A tyrosine on one of the target's helices offers a broad aromatic face to any approaching protein. Beside it runs a mostly nonpolar strip of alanine, valine and leucine, with charged residues around the rim. The target is the regulatory protein RecX from Xanthomonadales, and the binder is a helical miniprotein of 63 residues.

Here is the target: MKAEPTSGKPRRSAYAAAVALLAMREHSRMELEQKLGQRDYPADEIHQALDAMLEAGLLSDERAARARIVSGLRRGHGPARIRQSLQQAGLPADSSMTGDDDEAINWIEQARDVAERKFGTDAPVDYQEWARRARFLQSRGYDTPTIRKALPAVDSSG

And here is the starting binder: MEEAVRRLERLVEAHPDDGSEAMEAARHLLRIYPVAKRSGRLSREDKREILRLIRKAVREAER

A model of the two together, with the target as the first chain:
């Protein structure tokens, strides 16, 4: 035996360890490779296990990307934060970032919806309030052109 | 044997619109367990561990 079991039981294979991780949530191939590497599995054992899981349909970068996009949208994240999340998982951010049925995500509408949930539908009363709303959307990962199109203009009639 | 799997299936079917992280994890477990079981690459102990996760998911969904 190459190593003694830590709990008095034989060490599980890389395949079994990866299945246990996938049981918790979708993972990308890169995520599993990193986590199994951190557990000191040999690289060839990791690659063989992940290849078998891809072939069997247990592992899917497409599903992992979709799960990250859905989670980000649910949390009110804009494209910059979702793109960063996909990149951290080794997933192709530009080609993966679509809505349901592969339709492009309308980021202006998303930003508008997020802002309306946070601040309501009323126009900001002054520029200071507008800027506060803009900083909130920026922190969520929306860029300035999108924010300007999404937020109502200041209500100067006041 | 697989009573926990059937119980998890019933819980998920009873809450089709539940988008919680716990229910998404439950749906995910039900997707992967049959494929992993039939793979021939898991020991009896490994299968038992996945069933333990399924039983945990049942407890969390019933809470």
């Amino acid at each position: 035996m190459k190593a003694e079991p830590t709990s008095g039981k034989p060490r599980r294979s890389a395949y079994a360890a990866a299945v246990a991780l996938l049981a918790m949530r979708e993972h990308s191939r890169m995520e599993l490779e990193q986590k199994l590497g951190q557990r000191d599995y040999p690289a060839d054992e990791i690659h063989q296990a992940l290849d078998a899981m891809l072939e069997a349909g247990l592992l899917s970068d497409e599903r992992a990307a979709r799960a990250r996009i859905v989670s980000g949208l649910r949390r009110g994240h804009g494209p910059a934060r979702i793109r960063q999340s996909l990149q951290q998982a080794g997933l192709p951010a530009d080609s993966s970032m679509t809505g349901d049925d592969d339709e492009a995500i309308n980021w202006i509408e998303q930003a508008r919806d997020v802002a309306e949930r946070k601040f309501g539908t009323d126009a900001p009363v002054d520029y200071q309030e507008w800027a506060r709303r803009a900083r909130f959307l920026q922190s969520r990962g929306y860029d300035t052109p999108t924010i300007r199109k999404a937020l109502p203009a200041v209500d100067s009639s006041g | 044997m697989e009573e926990a799997v059937r119980r998890l299936e019933r819980l998920v079917e009873a809450h089709p619109d539940d988008g919680s992280e716990a229910m998404e994890a439950a749906r995910h477990l039900l997707r992967i367990y049959p494929v992993a079981k039939r793979s021939g690459r898991l020991s009896r102990e490994d299968k038992r561990e996945i069933l333990r996760l399924i039983r945990k998911a049942v407890r969390e969904a019933e809470r």

Every structure we discuss is predicted, and every change in binding is a computer model's judgment of that structure, with nothing measured.

The tyrosine is the target's Tyr15. The binder lays its second helix across target Val19, Ala23 and Leu58, meets Tyr15 with that helix's end and the following loop, and adds contacts from its third helix. Each step mutates the parent sequence, meaning the best design so far, and is compared with it.

We begin with I32V/I50L. Binder Ile32, in the second helix, rests against target Leu58, and Ile50, in the third, against target Val19. The pair is predicted to be beneficial and enters the parent sequence. Val32 and Leu50 keep the same partners, so the gain may reflect a better fit of nonpolar shapes, though we cannot credit either mutation alone.

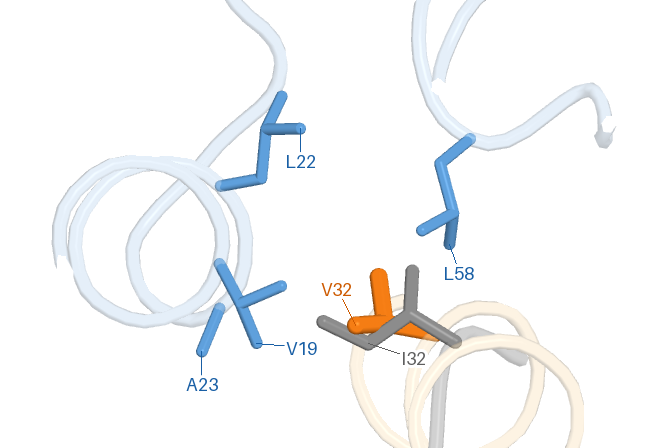
I32V near target Val19, Leu22, Ala23 and Leu58, with the old side chain gray, the new one orange and target residues blue. Here and below, any dashes link polar atoms that lie close in one sampled model; the description keeps to bonds found in a majority of the models.

Next comes H28Y/E45D. Binder His28, in the second helix, hydrogen-bonds to the backbone of target Leu22 and lies against Arg25 and Glu26, while binder Glu45, in the third, forms a salt bridge with target Lys9. Predicted affinity falls sharply. The model cannot place this variant reliably. Tyrosine may be too long to reproduce the histidine's hydrogen bond, but the two mutations are not separated here.

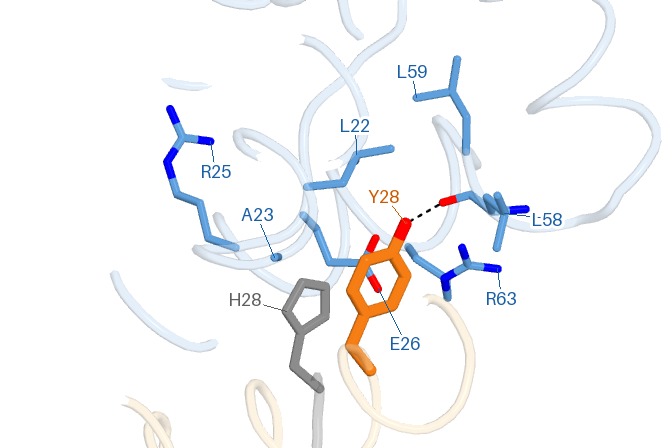
H28Y among target Leu22, Ala23, Arg25, Glu26 and Arg63.

L29F enlarges a second-helix residue that touches target Ala23. This is predicted to be strongly deleterious. Phe29 keeps that contact and gains a backbone hydrogen bond to Ala23, and binder Val32 and Ser39 also gain interactions, but binder Asp46 loses its salt bridge to target Arg12. Perhaps the ring shifts the whole binder; extra contacts need not mean a better interface.

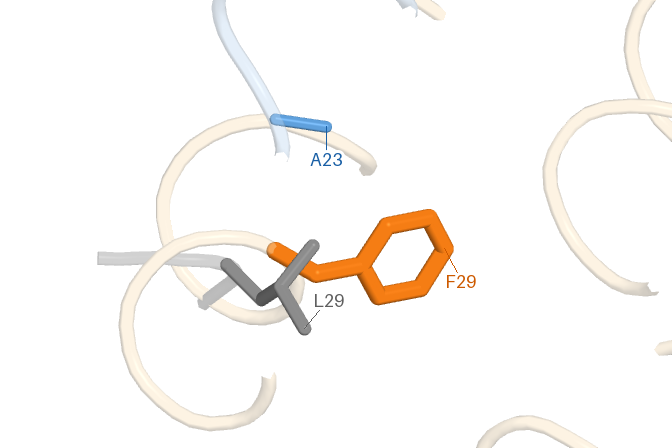
L29F beside target Ala23.

Now consider A36T/L42H. Binder Ala36, in the second helix, meets target Val19, and Leu42, in the loop, covers target Tyr15, Ala16 and Val19. The variant comes out far behind in the prediction, with no dependable binding arrangement. Both mutations bring polar groups to a nonpolar patch, where they could lose water without finding new partners.

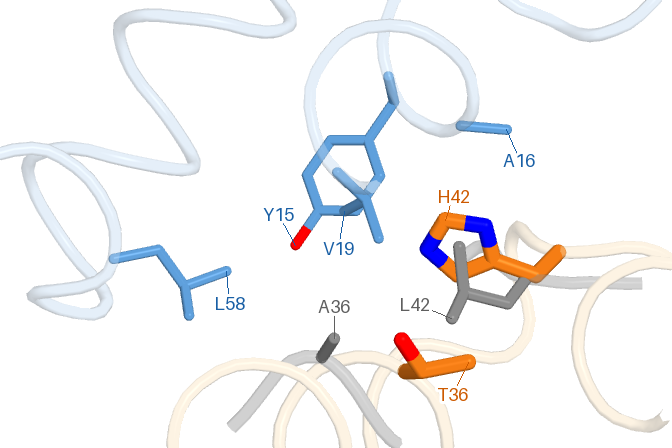
L42H and A36T with target Tyr15, Ala16, Val19 and Leu58.

In E21A/D46Q, binder Glu21 starts out grazing target Arg74 from the second helix, and Asp46 pairs with target Arg12 from the third. Predicted binding is greatly reduced. Ala21 still grazes Arg74, while Gln46 only brushes Arg12 and Ala16. Binder His28 gains a hydrogen bond to target Glu26, but binder Val35, Leu42 and Leu50 each lose a nonpolar contact. The missing salt bridge may have helped seat that end of the binder.

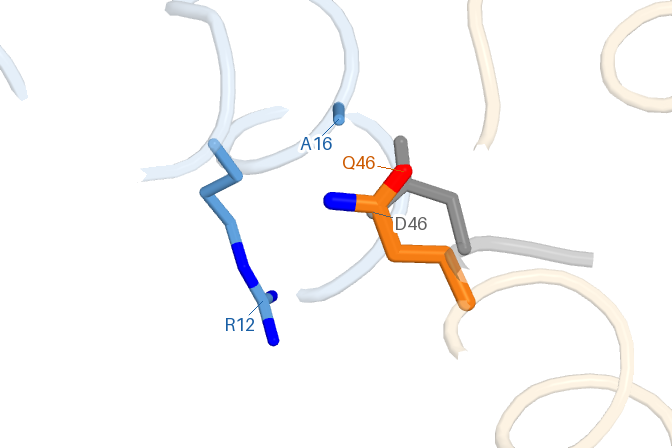
D46Q near target Arg12 and Ala16.

L42T/E45D returns to the loop leucine over target Tyr15, Ala16 and Val19, and to the glutamate paired with target Lys9. It is predicted to be highly damaging, and the position of the binder becomes uncertain. Threonine is smaller and more polar than leucine, so it plausibly covers the patch poorly, although the shortened acid could also contribute.

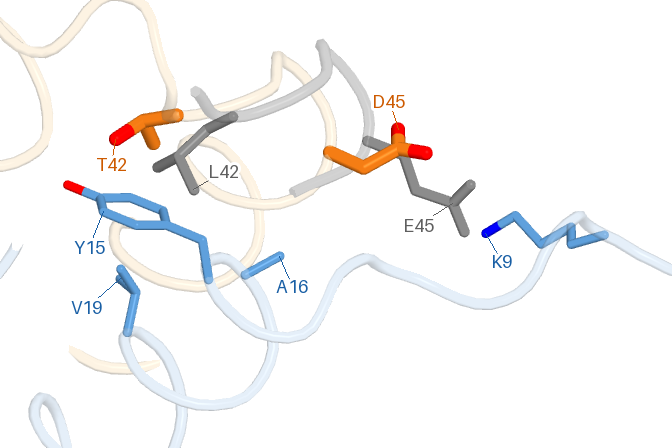
L42T and E45D with target Lys9, Tyr15, Ala16 and Val19.

E45R, on its own, reverses the charge of the binder residue that bridges to target Lys9. The prediction is essentially neutral, and the parent sequence stays. Arg45 finds no lasting partner. That salt bridge therefore seems dispensable, which points suspicion toward H28Y and L42T in the earlier pairs.

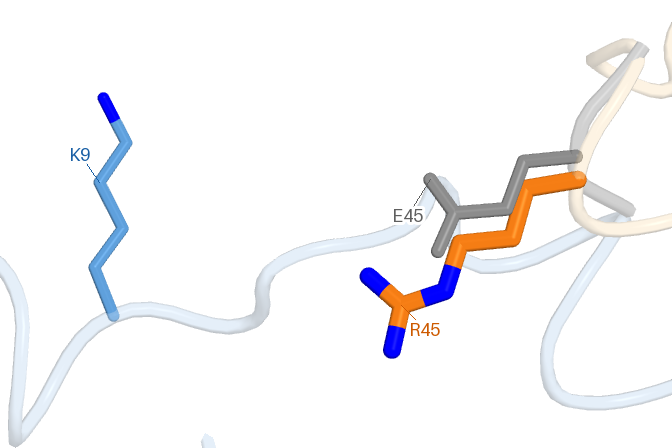
E45R and target Lys9.

Our next step is E24D/V35I, both in the second helix. Binder Glu24 only skims target Arg74, and Val35 lies against target Ala56 and Leu58. Predicted affinity rises, and both mutations are carried forward. Asp24 now forms a salt bridge with Arg74, and Ile35 brings an extra carbon to the same nonpolar partners. Better charge pairing, fuller packing or both could be responsible.

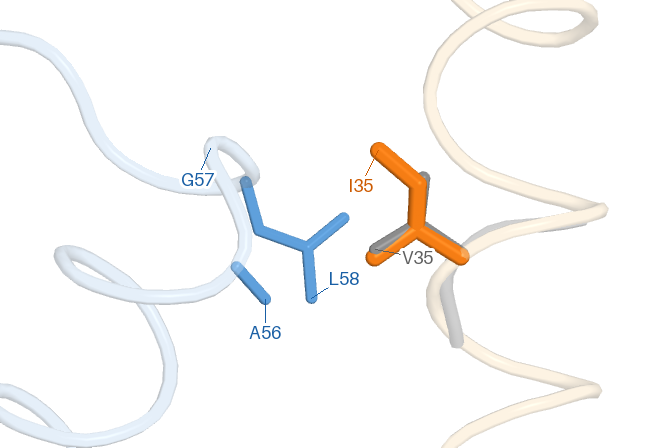
V35I against target Ala56, Gly57 and Leu58.

S39E changes the small residue with which the second helix touches target Tyr15. This mutation is predicted to be deleterious. Glu39 keeps Tyr15 and reaches target Ala56, but binder Ala36 loses Val19. A longer side chain may prop the helix away from the target.

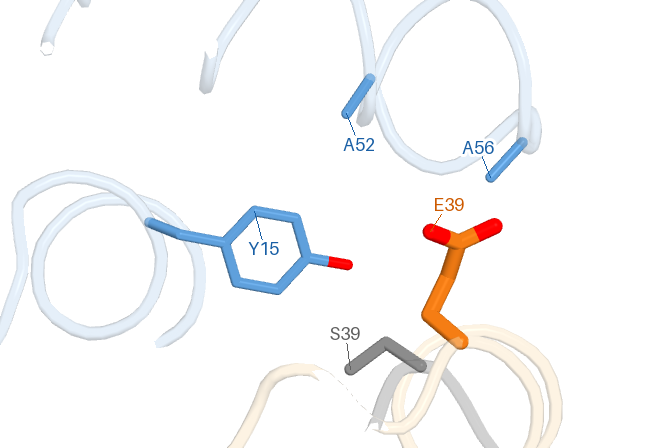
S39E with target Tyr15, Ala52 and Ala56.

E21R/S39M alters that same serine beside target Tyr15, along with binder Glu21, which now leans on target Arg74. The design comes out well behind in the prediction. Arg21 sits near the like-charged target Arg75. Met39 reaches target Tyr15, Met53 and Ala56, and binder Val32 and Leu53 pick up Ala23, yet Ala36 again loses Val19. That repeated loss suggests limited room at position 39, with charge repulsion possibly adding to the cost.

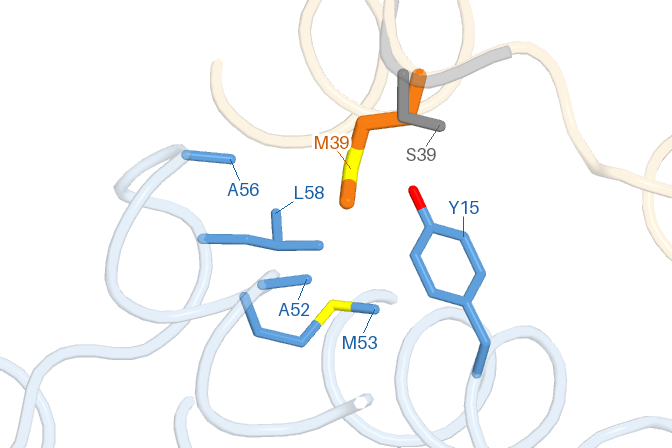
S39M among target Tyr15, Ala52, Met53, Ala56 and Leu58.

With I35D/D46E, we replace the binder isoleucine on target Ala56 and Leu58 and lengthen the acid paired with target Arg12. Predicted affinity drops steeply, and no trustworthy complex emerges. Burying a carboxylate against nonpolar residues is a likely cause, though the longer acid may also be misplaced.

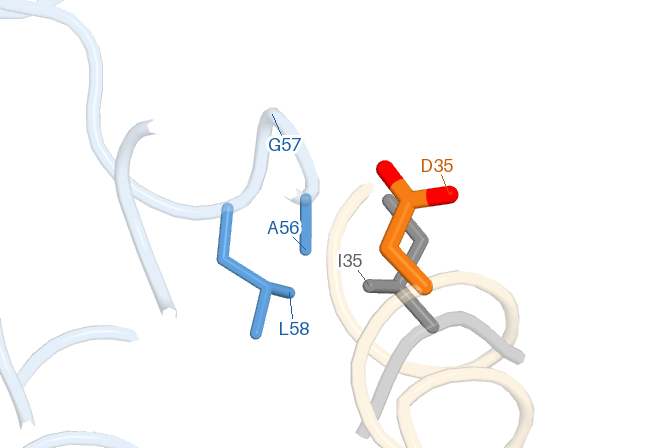
I35D beside target Ala56, Gly57 and Leu58.

D24Q/D46K changes the binder aspartates that bridge to target Arg74 and Arg12, respectively. The combination is predicted to be severely damaging. Again the model settles on no convincing placement. Neither new residue can form those salt bridges, and Lys46 would presumably repel Arg12.

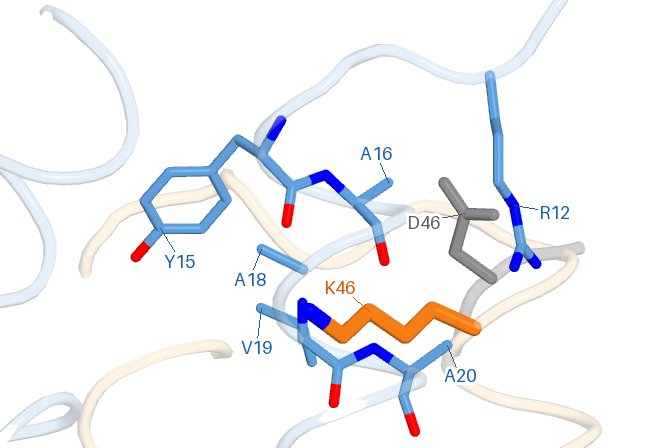
D46K, laid onto the earlier design's pose, near target Arg12, Tyr15, Ala16 and Val19.

R31Q concerns a second-helix arginine that forms a salt bridge with target Glu26 while lying against the positively charged target Arg63. Predicted binding is reduced. Gln31 makes only glancing contact with either. Apparently the attraction and packing that arginine supplies outweigh the nearby like charge.

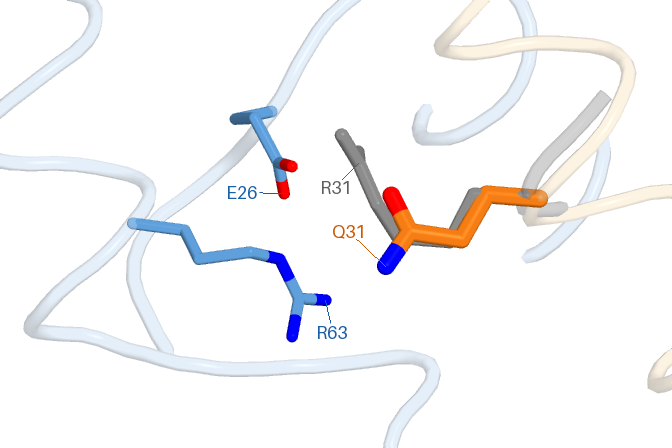
R31Q with target Glu26 and Arg63.

Then we have L29E/L42I, at the binder leucines touching target Ala23 and the Tyr15 patch, respectively. This is predicted to be tolerated, without advantage, so the parent sequence is retained. Ile42 preserves the contacts with Tyr15, Ala16 and Val19, as one might expect of a similar nonpolar side chain. Glu29 hardly reaches Ala23, but binder Val32 and Leu53 move onto it, perhaps compensating.

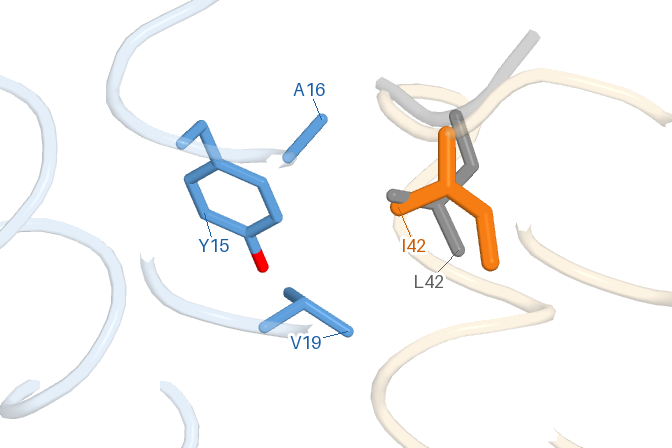
L42I over target Tyr15, Ala16 and Val19.

D24L/L53F replaces the binder aspartate paired with target Arg74 and a third-helix leucine resting on target Met24. Predicted binding is about unchanged, and neither mutation is kept. Leu24 just brushes target Val70 and Arg74, while Phe53 spans target Ala23 and Met24. Either the salt bridge is worth little, or the ring makes up for it.

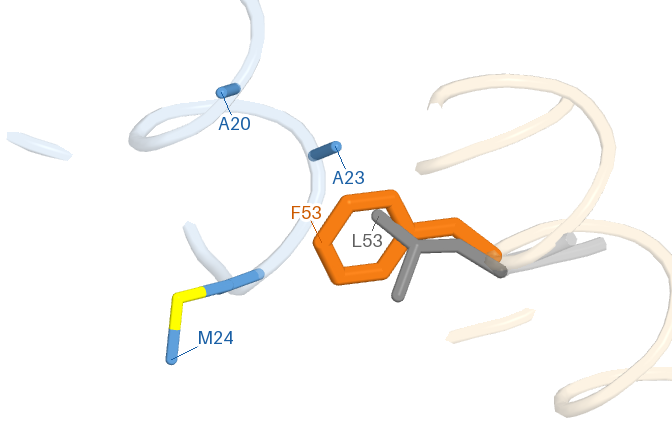
L53F beside target Ala20, Ala23 and Met24.

In E21D/L29R, the outgoing binder residues are the glutamate against target Arg74 and the leucine against target Ala23. Here predicted affinity falls a long way. Asp21 gains a salt bridge to Arg74, Arg29 hydrogen-bonds to the Ala23 backbone, and binder His28 and Asp46 add contacts, but Leu42 loses Val19. Like phenylalanine before it, arginine may be too bulky at position 29, though the pairing leaves that uncertain.

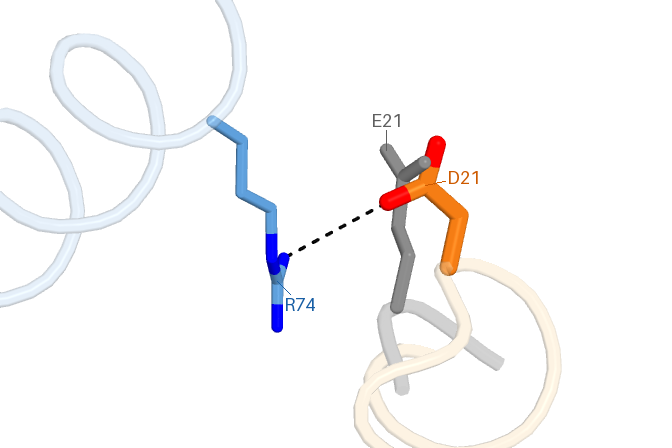
E21D and target Arg74.

A57K mutates a third-helix alanine that has no persistent contact with the target. It is predicted to be neutral and is not carried forward. Lys57 also stays clear of the target, which probably explains the indifference, even though binder Leu53 gains a contact with Ala23.

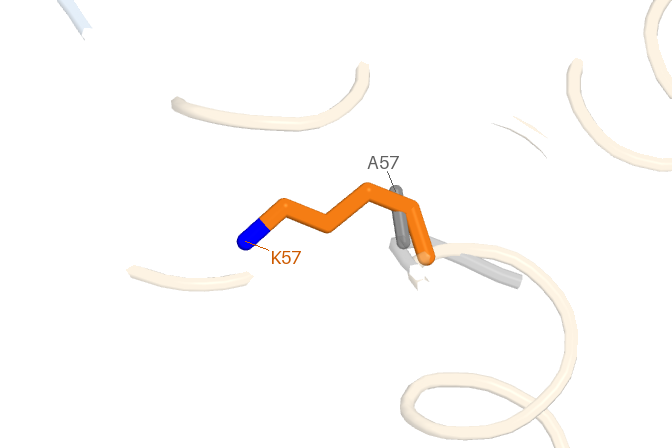
A57K, with no target residue close enough to draw.

A25K makes the same exchange in the second helix, where binder Ala25 likewise lacks a regular partner. It comes out ahead in the prediction and joins the parent sequence. Lys25 makes no consistent contact either, so the contacts do not explain the gain.

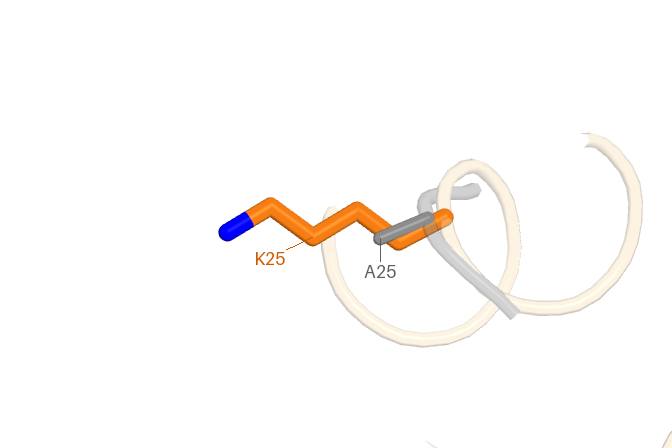
A25K, with no target residue near enough to be shown.

That gives us the best design overall, E24D/A25K/I32V/V35I/I50L. It comes out far ahead of the start in the prediction, with a confidently modelled interface.

Its sequence is: MEEAVRRLERLVEAHPDDGSEAMDKARHLLRVYPIAKRSGRLSREDKRELLRLIRKAVREAER

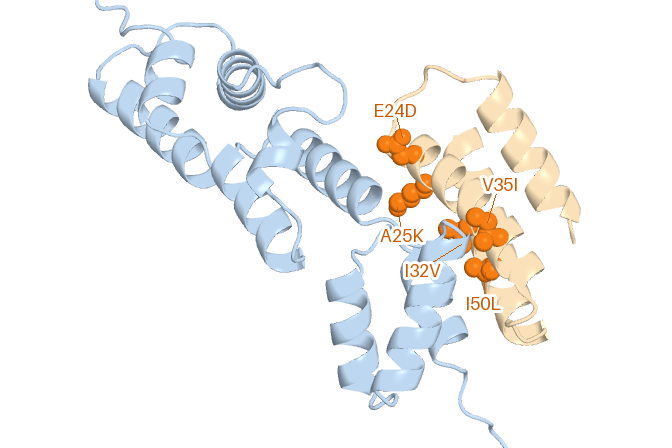
The final complex, with the target pale blue, the binder pale orange and side chains that differ from the start as orange spheres.

So what does this target want? The predictions favor closely fitted aliphatic side chains along its nonpolar strip: binder Val32 and Ile35 at target Leu58, Ala36 and Leu50 at Val19, and leucine or isoleucine at binder position 42 over Tyr15, Ala16 and Val19. Binder Leu29 and Leu53 cover target Ala23 and Met24, and a small serine suits position 39 beside Tyr15.

Around that strip, they favor binder His28 bonded to the backbone of target Leu22, Arg31 paired with target Glu26, and Asp46 paired with target Arg12, although the evidence for His28 and Asp46 comes from double mutations. Binder Asp24 toward target Arg74 is useful at best rather than essential, the bridge to Lys9 appears optional, and binder Lys25 is favored for reasons unknown.

They argue against polar or charged residues at binder positions 35 and 42, large ones at 29 and 39, and probably positive charge facing the target's arginines from 21 or 46. Above all, be wary of a new contact that costs the binder its modelled grip on Val19 or Arg12.